Mutations in an antibody Fv against ribosomal protein uL18

The target is bacterial uL18, a protein of the large ribosomal subunit. The site spans strands, their neighbouring loops and two helical segments, with several lysines around an exposed glutamate.

Target sequence: MNQDKSIRRITRTRAKTKGTQERPRLSVFRSNKFIYGQIINDEKGNTLIGVSEKELSDKKMNKTEKAKELGKIIAGNAKKKKINKVVFDRGGYAYHGRVKAFAEGAREGGLDF

Starting Fv: VH: QVQLQESGPGLVKPSETLSLTCTVSGFDISMYASHWVRQAPGKGLEWLGVIGILGSTEYNTPFTSRLTISVDTSKNQFSLKLSSVTAADTAVYYCARSEFLPFDHWGQGTLVTVSS VL: EIVLTQSPDFQSVTPKEKVTITCRASQSVERFLHWYQQKPDQSPKLLIKHGNQLASGIPSRFSGSGSGTDFTLTINSLEAEDAATYYCQQTHDNPPTFGQGTKLEIK

Co-folded model of the target and the binder:
């Protein structure tokens, strides 16, 4: 029942946040052990950029600090690929904590959304 | 044209320190995690450790007391030092980068033999 | 540490046949499972990332499937140049680990 509501929320969010070549989708996801971010062209079904928390390899930062750094890094990579505008997809997650930190980091790094 | 290239001595005496450098080109080393992997002759692949995007390191458990990985972003290089080597450390050593977890580009590998 | 077990260890195959190699993880790795090809005296080359995504420059005869604990690499219409050792890798948990390898030879 709770899983069913989460699936419906994710589906509804993606219907409203579909990424295009001109404005790809900035997505955040939490695996069992870490978070990661992606920039996706939904028209082609491919990931343009992806970075995971594991690639920071930092043991001193807390999870919220890592999420913010991840956002900054993905924005920096996007800039090198001339991606400036995105549509943010928070997935099935509420906009607070690590999801919010990721989004704030991405904006600080220069992504427009 | 992403490239990684290992360099260093091919022969190291037991109890000494194995030292390798990976020189990269075609990408900014500071934007990717950088890994060392080795392969003993006729054996599989063994991950040694990583230096992450922010400069922190993580080592595979058997190597935590002997392994140091470092990066020099101004030279587009990262390095491996493995102390107190034995014949069991004879292997081909690869440097690699990861992009969103898989190791998408590898160096050509360099054989290091530990022998008297 | 997550153990990856590949099957088979070795396979002698005829060109143009379909080849299937499996990788089983000791616990779920979600879709963080990747495949590499290593030809004799060469470095590993990324083939498949995240379970089923073809890496850049890899021929479409290679494909991957699976998630969780059971993964498959498929080579449709094997070519002579595909003789190599194939490794799966998980990056879900540290340390990243590799399967023991599957060696393909041409009959």
């Amino acid at each position: 029942m709770n899983q069913d509501k989460s699936i419906r929320r994710i589906t509804r969010t993606r219907a409203k946040t579909k990424g295009t070549q001109e404005r790809p989708r900035l997505s955040v996801f939490r695996s069992n052990k870490f978070i990661y971010g992606q920039i996706i062209n939904d028209e082609k079904g491919n990931t343009l950029i992806g970075v995971s928390e594991k690639e920071l390899s930092d043991k001193k930062m807390n999870k919220t600090e890592k999420a913010k750094e991840l956002g900054k890094i993905i924005a920096g990579n996007a800039k090198k690929k001339k991606i400036n505008k995105v549509v943010f997809d928070r997935g099935g997650y509420a906009y607070h904590g690590r999801v919010k930190a990721f989004a704030e980091g991405a904006r600080e790094g220069g992504l427009d959304f | 044209q992403v490239q990684l290239q290992e360099s260093g001595p091919g022969l190291v005496k037991p109890s000494e320190t194995l030292s390798l450098t990976c020189t990269v080109s075609g990408f900014d080393i500071s934007m990717y995690a950088s890994h060392w992997v080795r392969q003993a002759p006729g054996k599989g692949l063994e991950w040694l450790g990583v230096i992450g995007i922010l400069g922190s390191t993580e080592y595979n458990t058997p190597f935590t007391s002997r392994l140091t990985i470092s990066v020099d972003t101004s030279k587009n290089q990262f390095s491996l030092k493995l102390s107190s080597v034995t014949a069991a450390d004879t292997a081909v050593y690869y440097c690699a980068r990861s992009e969103f977890l898989p190791f998408d580009h590898w160096g050509q590998g360099t054989l290091v033999t530990v022998s008297s | 540490e997550i153990v990856l077990t590949q099957s088979p260890d070795f396979q002698s195959v005829t060109p143009k046949e379909k080849v299937t190699i499996t990788c089983r993880a000791s616990q779920s790795v979600e879709r963080f499972l990747h495949w590499y090809q290593q030809k004799p005296d060469q470095s590993p080359k990324l083939l498949i990332k995240h379970g089923n995504q073809l890496a850049s420059g890899i021929p479409s005869r290679f494909s991957g499937s699976g998630s969780g604990t059971d993964f498959t690499l498929t080579i449709n219409s094997l070519e002579a140049e595909d003789a190599a050792t194939y490794y799966c890798q998980q990056t879900h948990d540290n340390p990243p680990t590799f399967g023991q390898g599957t060696k393909l030879e041409i009959k």

HC and LC mark the antibody's heavy and light chains, and numbering is sequential along each chain rather than by an antibody scheme. All structures and binding effects here are computed, not measured.

In the starting model, HC CDR3 lies across the target strands and joins HC CDR2 around target Glu55. HC CDR1 reaches target Lys80, while the LC covers the target loop from Ser31 to Phe34.

1. HC p.Leu101Asn replaces a CDR3 leucine that rests against target Phe34, Ser52 and Lys54 and hydrogen-bonds through its backbone to Glu55. The predicted binding call is weakened relative to the starting Fv, which remains the working design. No reliable pose emerges, but a small polar amide is probably a poor substitute for leucine beside an aromatic ring.

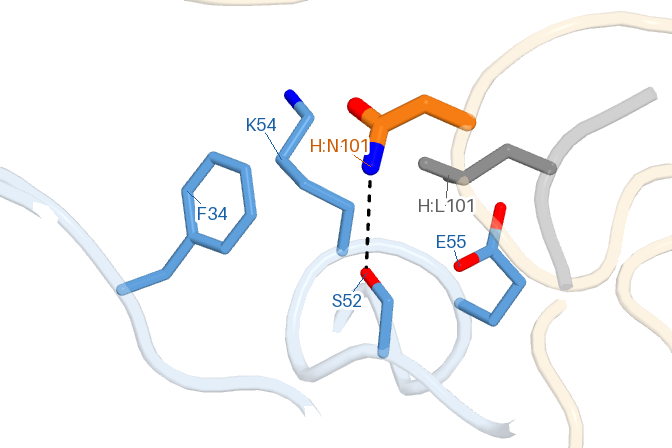
HC p.Leu101Asn, with the old side chain in gray, the new one in orange, and target Phe34, Ser52, Lys54 and Glu55 in blue. In every panel, a dashed line is a polar contact in that particular model; the discussion ignores those that don't recur across predictions.

2. HC p.Met31Asp in CDR1 is paired with HC p.Ser56Gln in CDR2. The methionine grazes target Ile73, Asn77 and Lys80, and the serine grazes target Leu56, Ser57 and Asp58. Predicted binding strength seems far lower than for the working design, and both mutations are dropped. The variant cannot be placed with confidence, and the loss cannot be assigned to either mutation alone.

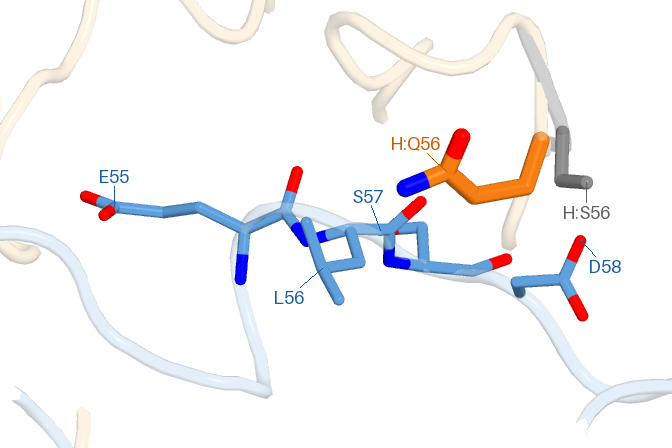
HC p.Ser56Gln, laid onto the earlier design's pose, with target Glu55, Leu56, Ser57 and Asp58.

3. HC p.Ser56Gly removes that serine's side chain from beside target Leu56, Ser57 and Asp58. The modelled complex binds more tightly than the working design, and the mutation is kept. HC Gly56 forms a backbone-to-backbone hydrogen bond with target Ser57, HC Leu54 forms another with target Leu56, and HC Met31 meets target Gly76. Glycine's conformational freedom may let the two backbones align.

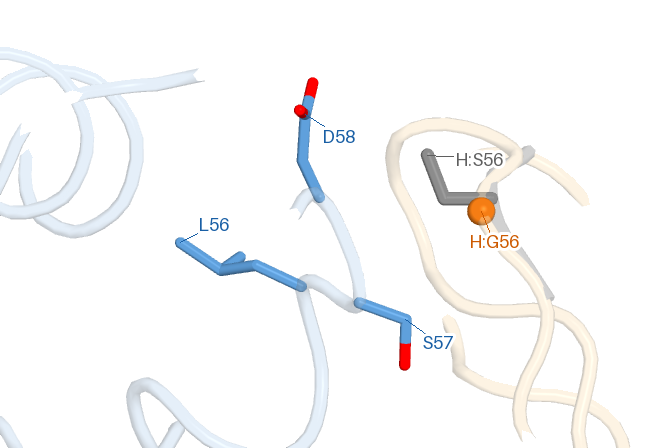
HC p.Ser56Gly with target Leu56, Ser57 and Asp58.

4. HC p.Leu101Gln puts a longer amide in place of the leucine covering target Phe34, Ser52 and Lys54. This form is predicted to perform worse than the working design and is set aside. Glutamine still reaches target Phe34 and hydrogen-bonds to Ser52, but no longer packs against Lys54. Among other shifts, HC Phe100 loses its backbone bond to target Glu55. With both amides faring worse, the position appears to prefer a hydrophobic side chain.

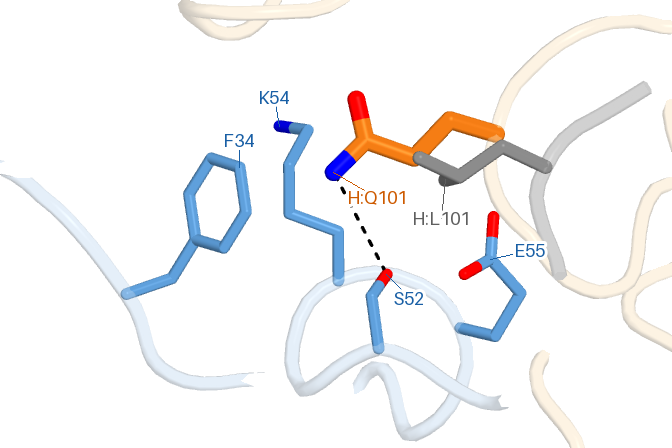
HC p.Leu101Gln with target Phe34, Ser52, Lys54 and Glu55.

5. LC p.Glu30Asp shortens a CDR1 glutamate that lies against target Ser31 and Asn32 and hydrogen-bonds to the latter's backbone and side chain. The computed binding call is about unchanged, so the working design keeps glutamate. Aspartate makes no lasting contact, and LC Phe32 loses target Ser31. These hydrogen bonds may be worth little overall, perhaps because water can replace them.

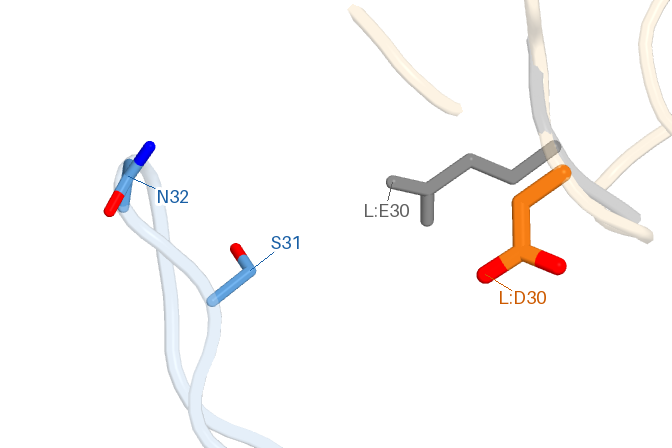
LC p.Glu30Asp with target Ser31 and Asn32.

6. HC p.Phe100Ile replaces a CDR3 phenylalanine that spreads over target Tyr36, Gln38, Gly50, Val51 and Ser52, its backbone bonded to Glu55. Predicted binding strength seems higher than for the working design, and isoleucine is carried forward. It keeps those contacts except Ser52 and the Glu55 bond. HC Glu99 now packs against target Gly50 and bonds to its backbone, HC Met31 shifts from target Gly76 to Lys80, and HC Gly56 loses its bond to target Ser57. The smaller side chain may let CDR3 settle closer to the strands.

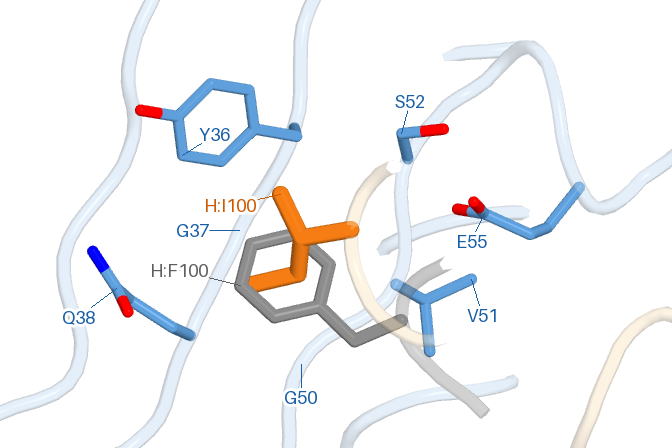
HC p.Phe100Ile with target Tyr36, Gln38, Gly50, Val51, Ser52 and Glu55.

7. HC p.Ile53Leu in CDR2 comes with LC p.His92Glu in CDR3. The isoleucine contacts target Val51, Glu55, Leu56 and Ile73, while the histidine leans on target Lys33 and bonds through its backbone to Lys54. The complex is predicted to bind more tightly than the working design, and both mutations are kept. HC Leu53 retains target Val51 and Glu55, including a backbone-to-backbone bond with the latter. LC Glu92 adds a salt bridge to target Lys33. That charge pairing is a plausible contributor, but this design does not separate the two mutations.

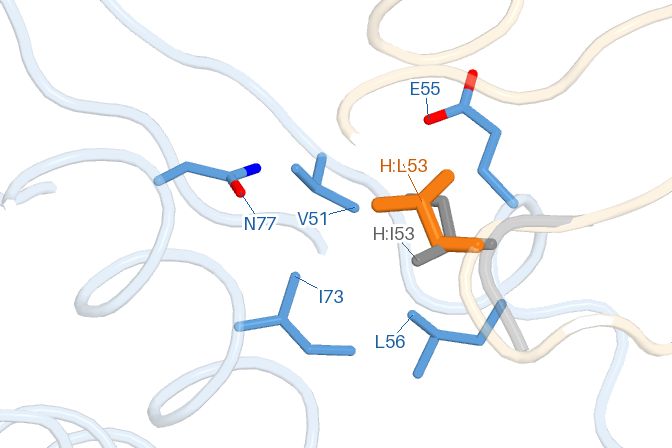
HC p.Ile53Leu with target Val51, Glu55, Leu56, Ile73 and Asn77.

8. HC p.Pro102Ala changes a CDR3 proline that has no persistent contact with the target. In the prediction, this form performs better than the working design and replaces it. Alanine also stays off the target, but HC Leu54 gains a backbone bond with target Leu56 and packing against Glu69, and HC Ile100 regains target Val51. The benefit is probably indirect, with the loop adjusting once proline's ring no longer restrains it.

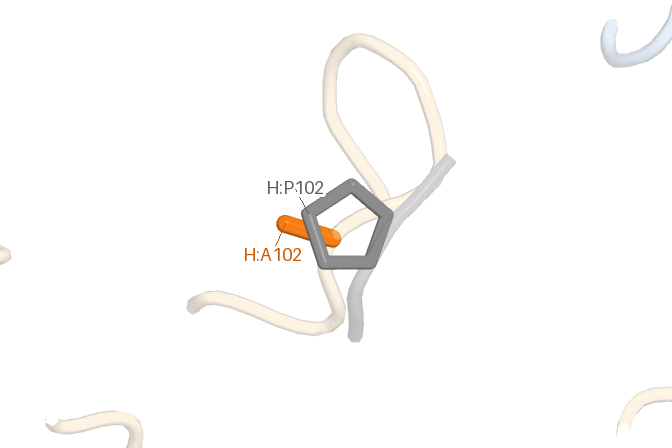
HC p.Pro102Ala, with no target residue near enough to be drawn.

9. HC p.Ile100Phe restores the ring where isoleucine contacts target Tyr36, Gln38, Gly50 and Val51, with the backbone now bonded to Glu55. The predicted binding call is greatly weakened relative to the working design, so isoleucine stays. Phenylalanine holds all these contacts and adds target Ser52. HC CDR2 gains some packing, but HC Ser30, Met31 and Ala33 lose target Lys80, Lys81 and Glu55, respectively. The bulkier ring may shift the Fv at the expense of HC CDR1.

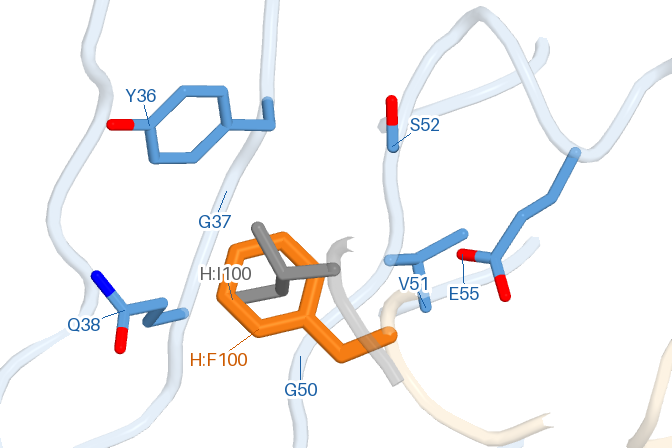
HC p.Ile100Phe with target Tyr36, Gln38, Gly50, Val51, Ser52 and Glu55.

10. LC p.Asp93Leu removes a CDR3 carboxylate that forms a salt bridge with target Lys33. Computed binding strength seems about level with the working design, which is retained. Leucine only brushes target Lys33 and Lys54, and packing is lost between LC Glu92 and target Lys33 and between HC Leu54 and target Glu69. The bridge may be dispensable because LC Glu92 still supplies a negative charge nearby.

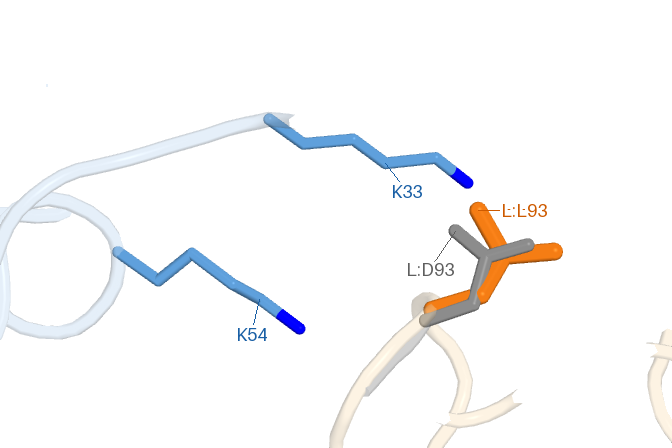
LC p.Asp93Leu with target Lys33 and Lys54.

11. HC p.Gly52Val adds a branched side chain at a CDR2 glycine in faint contact with target Glu55, Leu56 and Ser57. The modelled complex binds far less tightly than the working design, and glycine stays. Valine packs against all three residues, so the contacts alone do not explain the loss. Crowding or backbone strain is a possible cause.

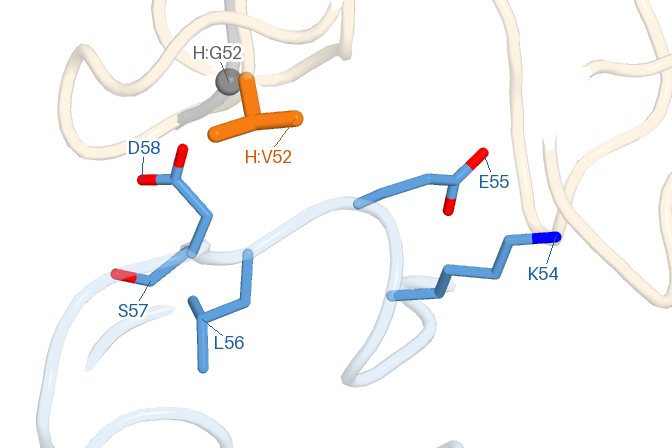
HC p.Gly52Val with target Lys54, Glu55, Leu56, Ser57 and Asp58.

12. LC p.Glu92Arg reverses the charge of the glutamate that pairs with target Lys33 and bonds through its backbone to Lys54. This form is predicted to perform roughly on a par with the working design and is not adopted. Arginine still lies against target Lys33, but the salt bridge and backbone bond are gone and like charges sit close together. Charge here seems to matter little, possibly because LC Asp93 remains to partner the lysine.

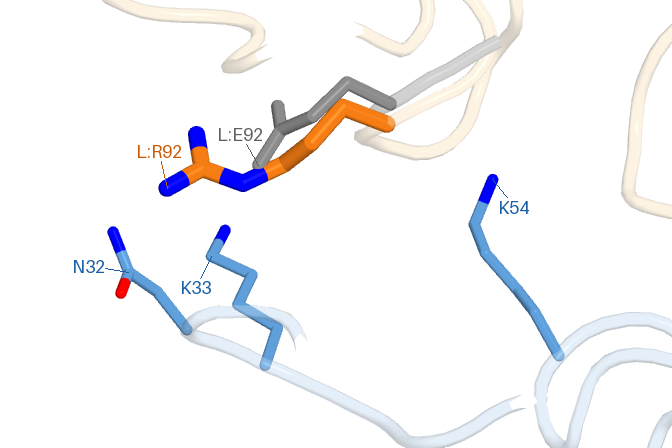
LC p.Glu92Arg with target Asn32, Lys33 and Lys54.

13. HC p.Gly52Ser and HC p.Leu53Ala alter adjacent CDR2 positions. The glycine skims target Glu55 to Ser57, and the leucine contacts target Val51, Glu55 and Leu56. Predicted binding strength seems far lower than for the working design, and neither mutation is kept. There is no trustworthy pose to inspect. Added bulk at HC position 52 would fit the valine result, but lost hydrophobic packing at 53 could also be responsible.

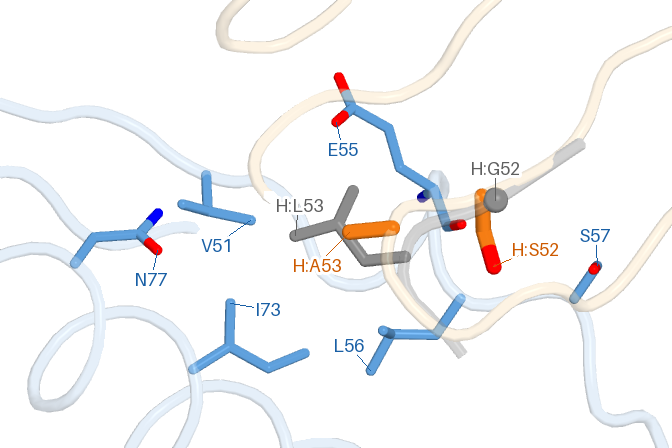
HC p.Gly52Ser and HC p.Leu53Ala with target Val51, Glu55, Leu56, Ser57, Ile73 and Asn77.

14. HC p.Met31Tyr replaces the CDR1 methionine lying along target Asn77, Lys80 and Lys81. The complex is expected to bind about as tightly as the working design, so methionine stays. Tyrosine covers target Ile73, Gly76, Asn77 and Lys80. Among nearby changes, HC Tyr32 gains a hydrogen bond to target Asn77, while HC Ser30 loses one to target Lys80. Gains and losses along this helix appear to cancel.

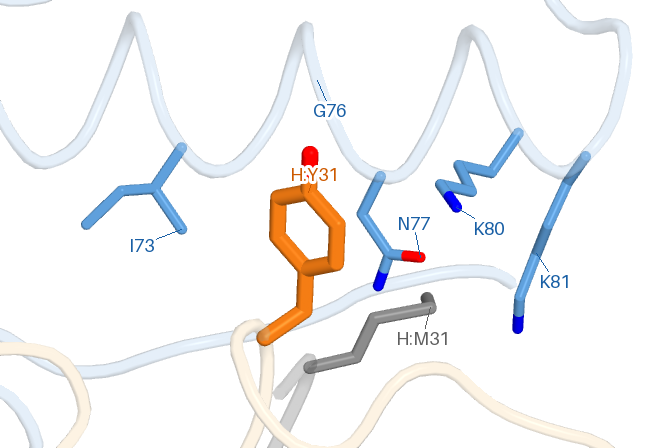
HC p.Met31Tyr with target Ile73, Gly76, Asn77, Lys80 and Lys81.

15. HC p.Leu53Ile is combined with LC p.Glu30Tyr. The leucine sits against target Val51, Glu55 and Leu56, and the glutamate hydrogen-bonds to target Asn32. This form is predicted to perform worse than the working design and is dropped. HC Ile53 trades target Val51 for Ile73, LC Tyr30 finds no stable partner, and HC Met31 loses target Lys81. Losing the Asn32 bonds costs little in design 5, which points tentatively to the HC mutation, although tyrosine's bulk may carry its own penalty.

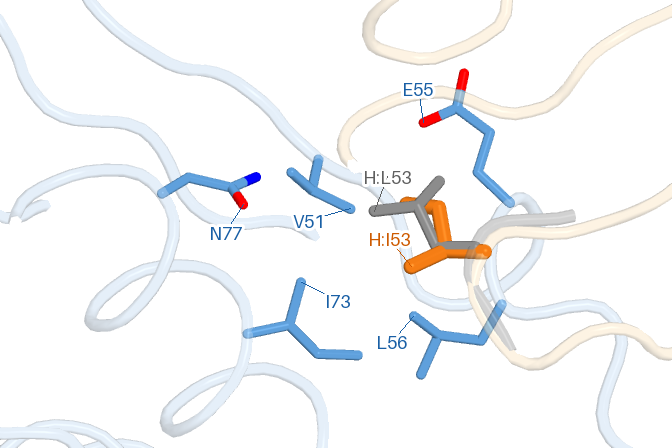
HC p.Leu53Ile with target Val51, Glu55, Leu56, Ile73 and Asn77.

The best overall is design 8, which carries HC p.Ile53Leu, p.Ser56Gly, p.Phe100Ile and p.Pro102Ala, together with LC p.His92Glu. It is predicted to bind far better than the starting Fv, and its interface is modelled with confidence.

Final Fv: VH: QVQLQESGPGLVKPSETLSLTCTVSGFDISMYASHWVRQAPGKGLEWLGVIGLLGGTEYNTPFTSRLTISVDTSKNQFSLKLSSVTAADTAVYYCARSEILAFDHWGQGTLVTVSS VL: EIVLTQSPDFQSVTPKEKVTITCRASQSVERFLHWYQQKPDQSPKLLIKHGNQLASGIPSRFSGSGSGTDFTLTINSLEAEDAATYYCQQTEDNPPTFGQGTKLEIK

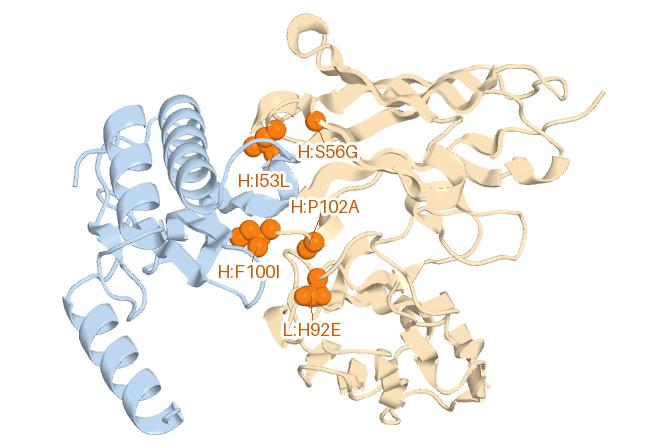
The whole final complex, with the target in pale blue, the Fv in pale orange and side chains that differ from the start as orange spheres.

The predictions favor a binder that surrounds target Glu55 with hydrogen bonds, here from HC Ser98 and the backbones of HC Leu53, Ile100 and Leu101, and covers the adjoining surface with aliphatic side chains. Isoleucine suits HC 100 over the strands, leucine suits HC 101 beside target Phe34, and HC Leu53 and Leu54 together cover target Val51, Leu56 and Ile73. Small residues are favored alongside them: glycine at HC 52 and 56, and alanine at HC 102.

The edges are more tolerant. HC 31 accepts methionine or tyrosine, and LC 30 accepts either acid. LC Glu92 and Asp93 both pair with target Lys33, yet each can be replaced singly at little predicted cost. The changes to avoid are added bulk at HC 52, phenylalanine at HC 100 and polar amides at HC 101, even where they offer an extra contact.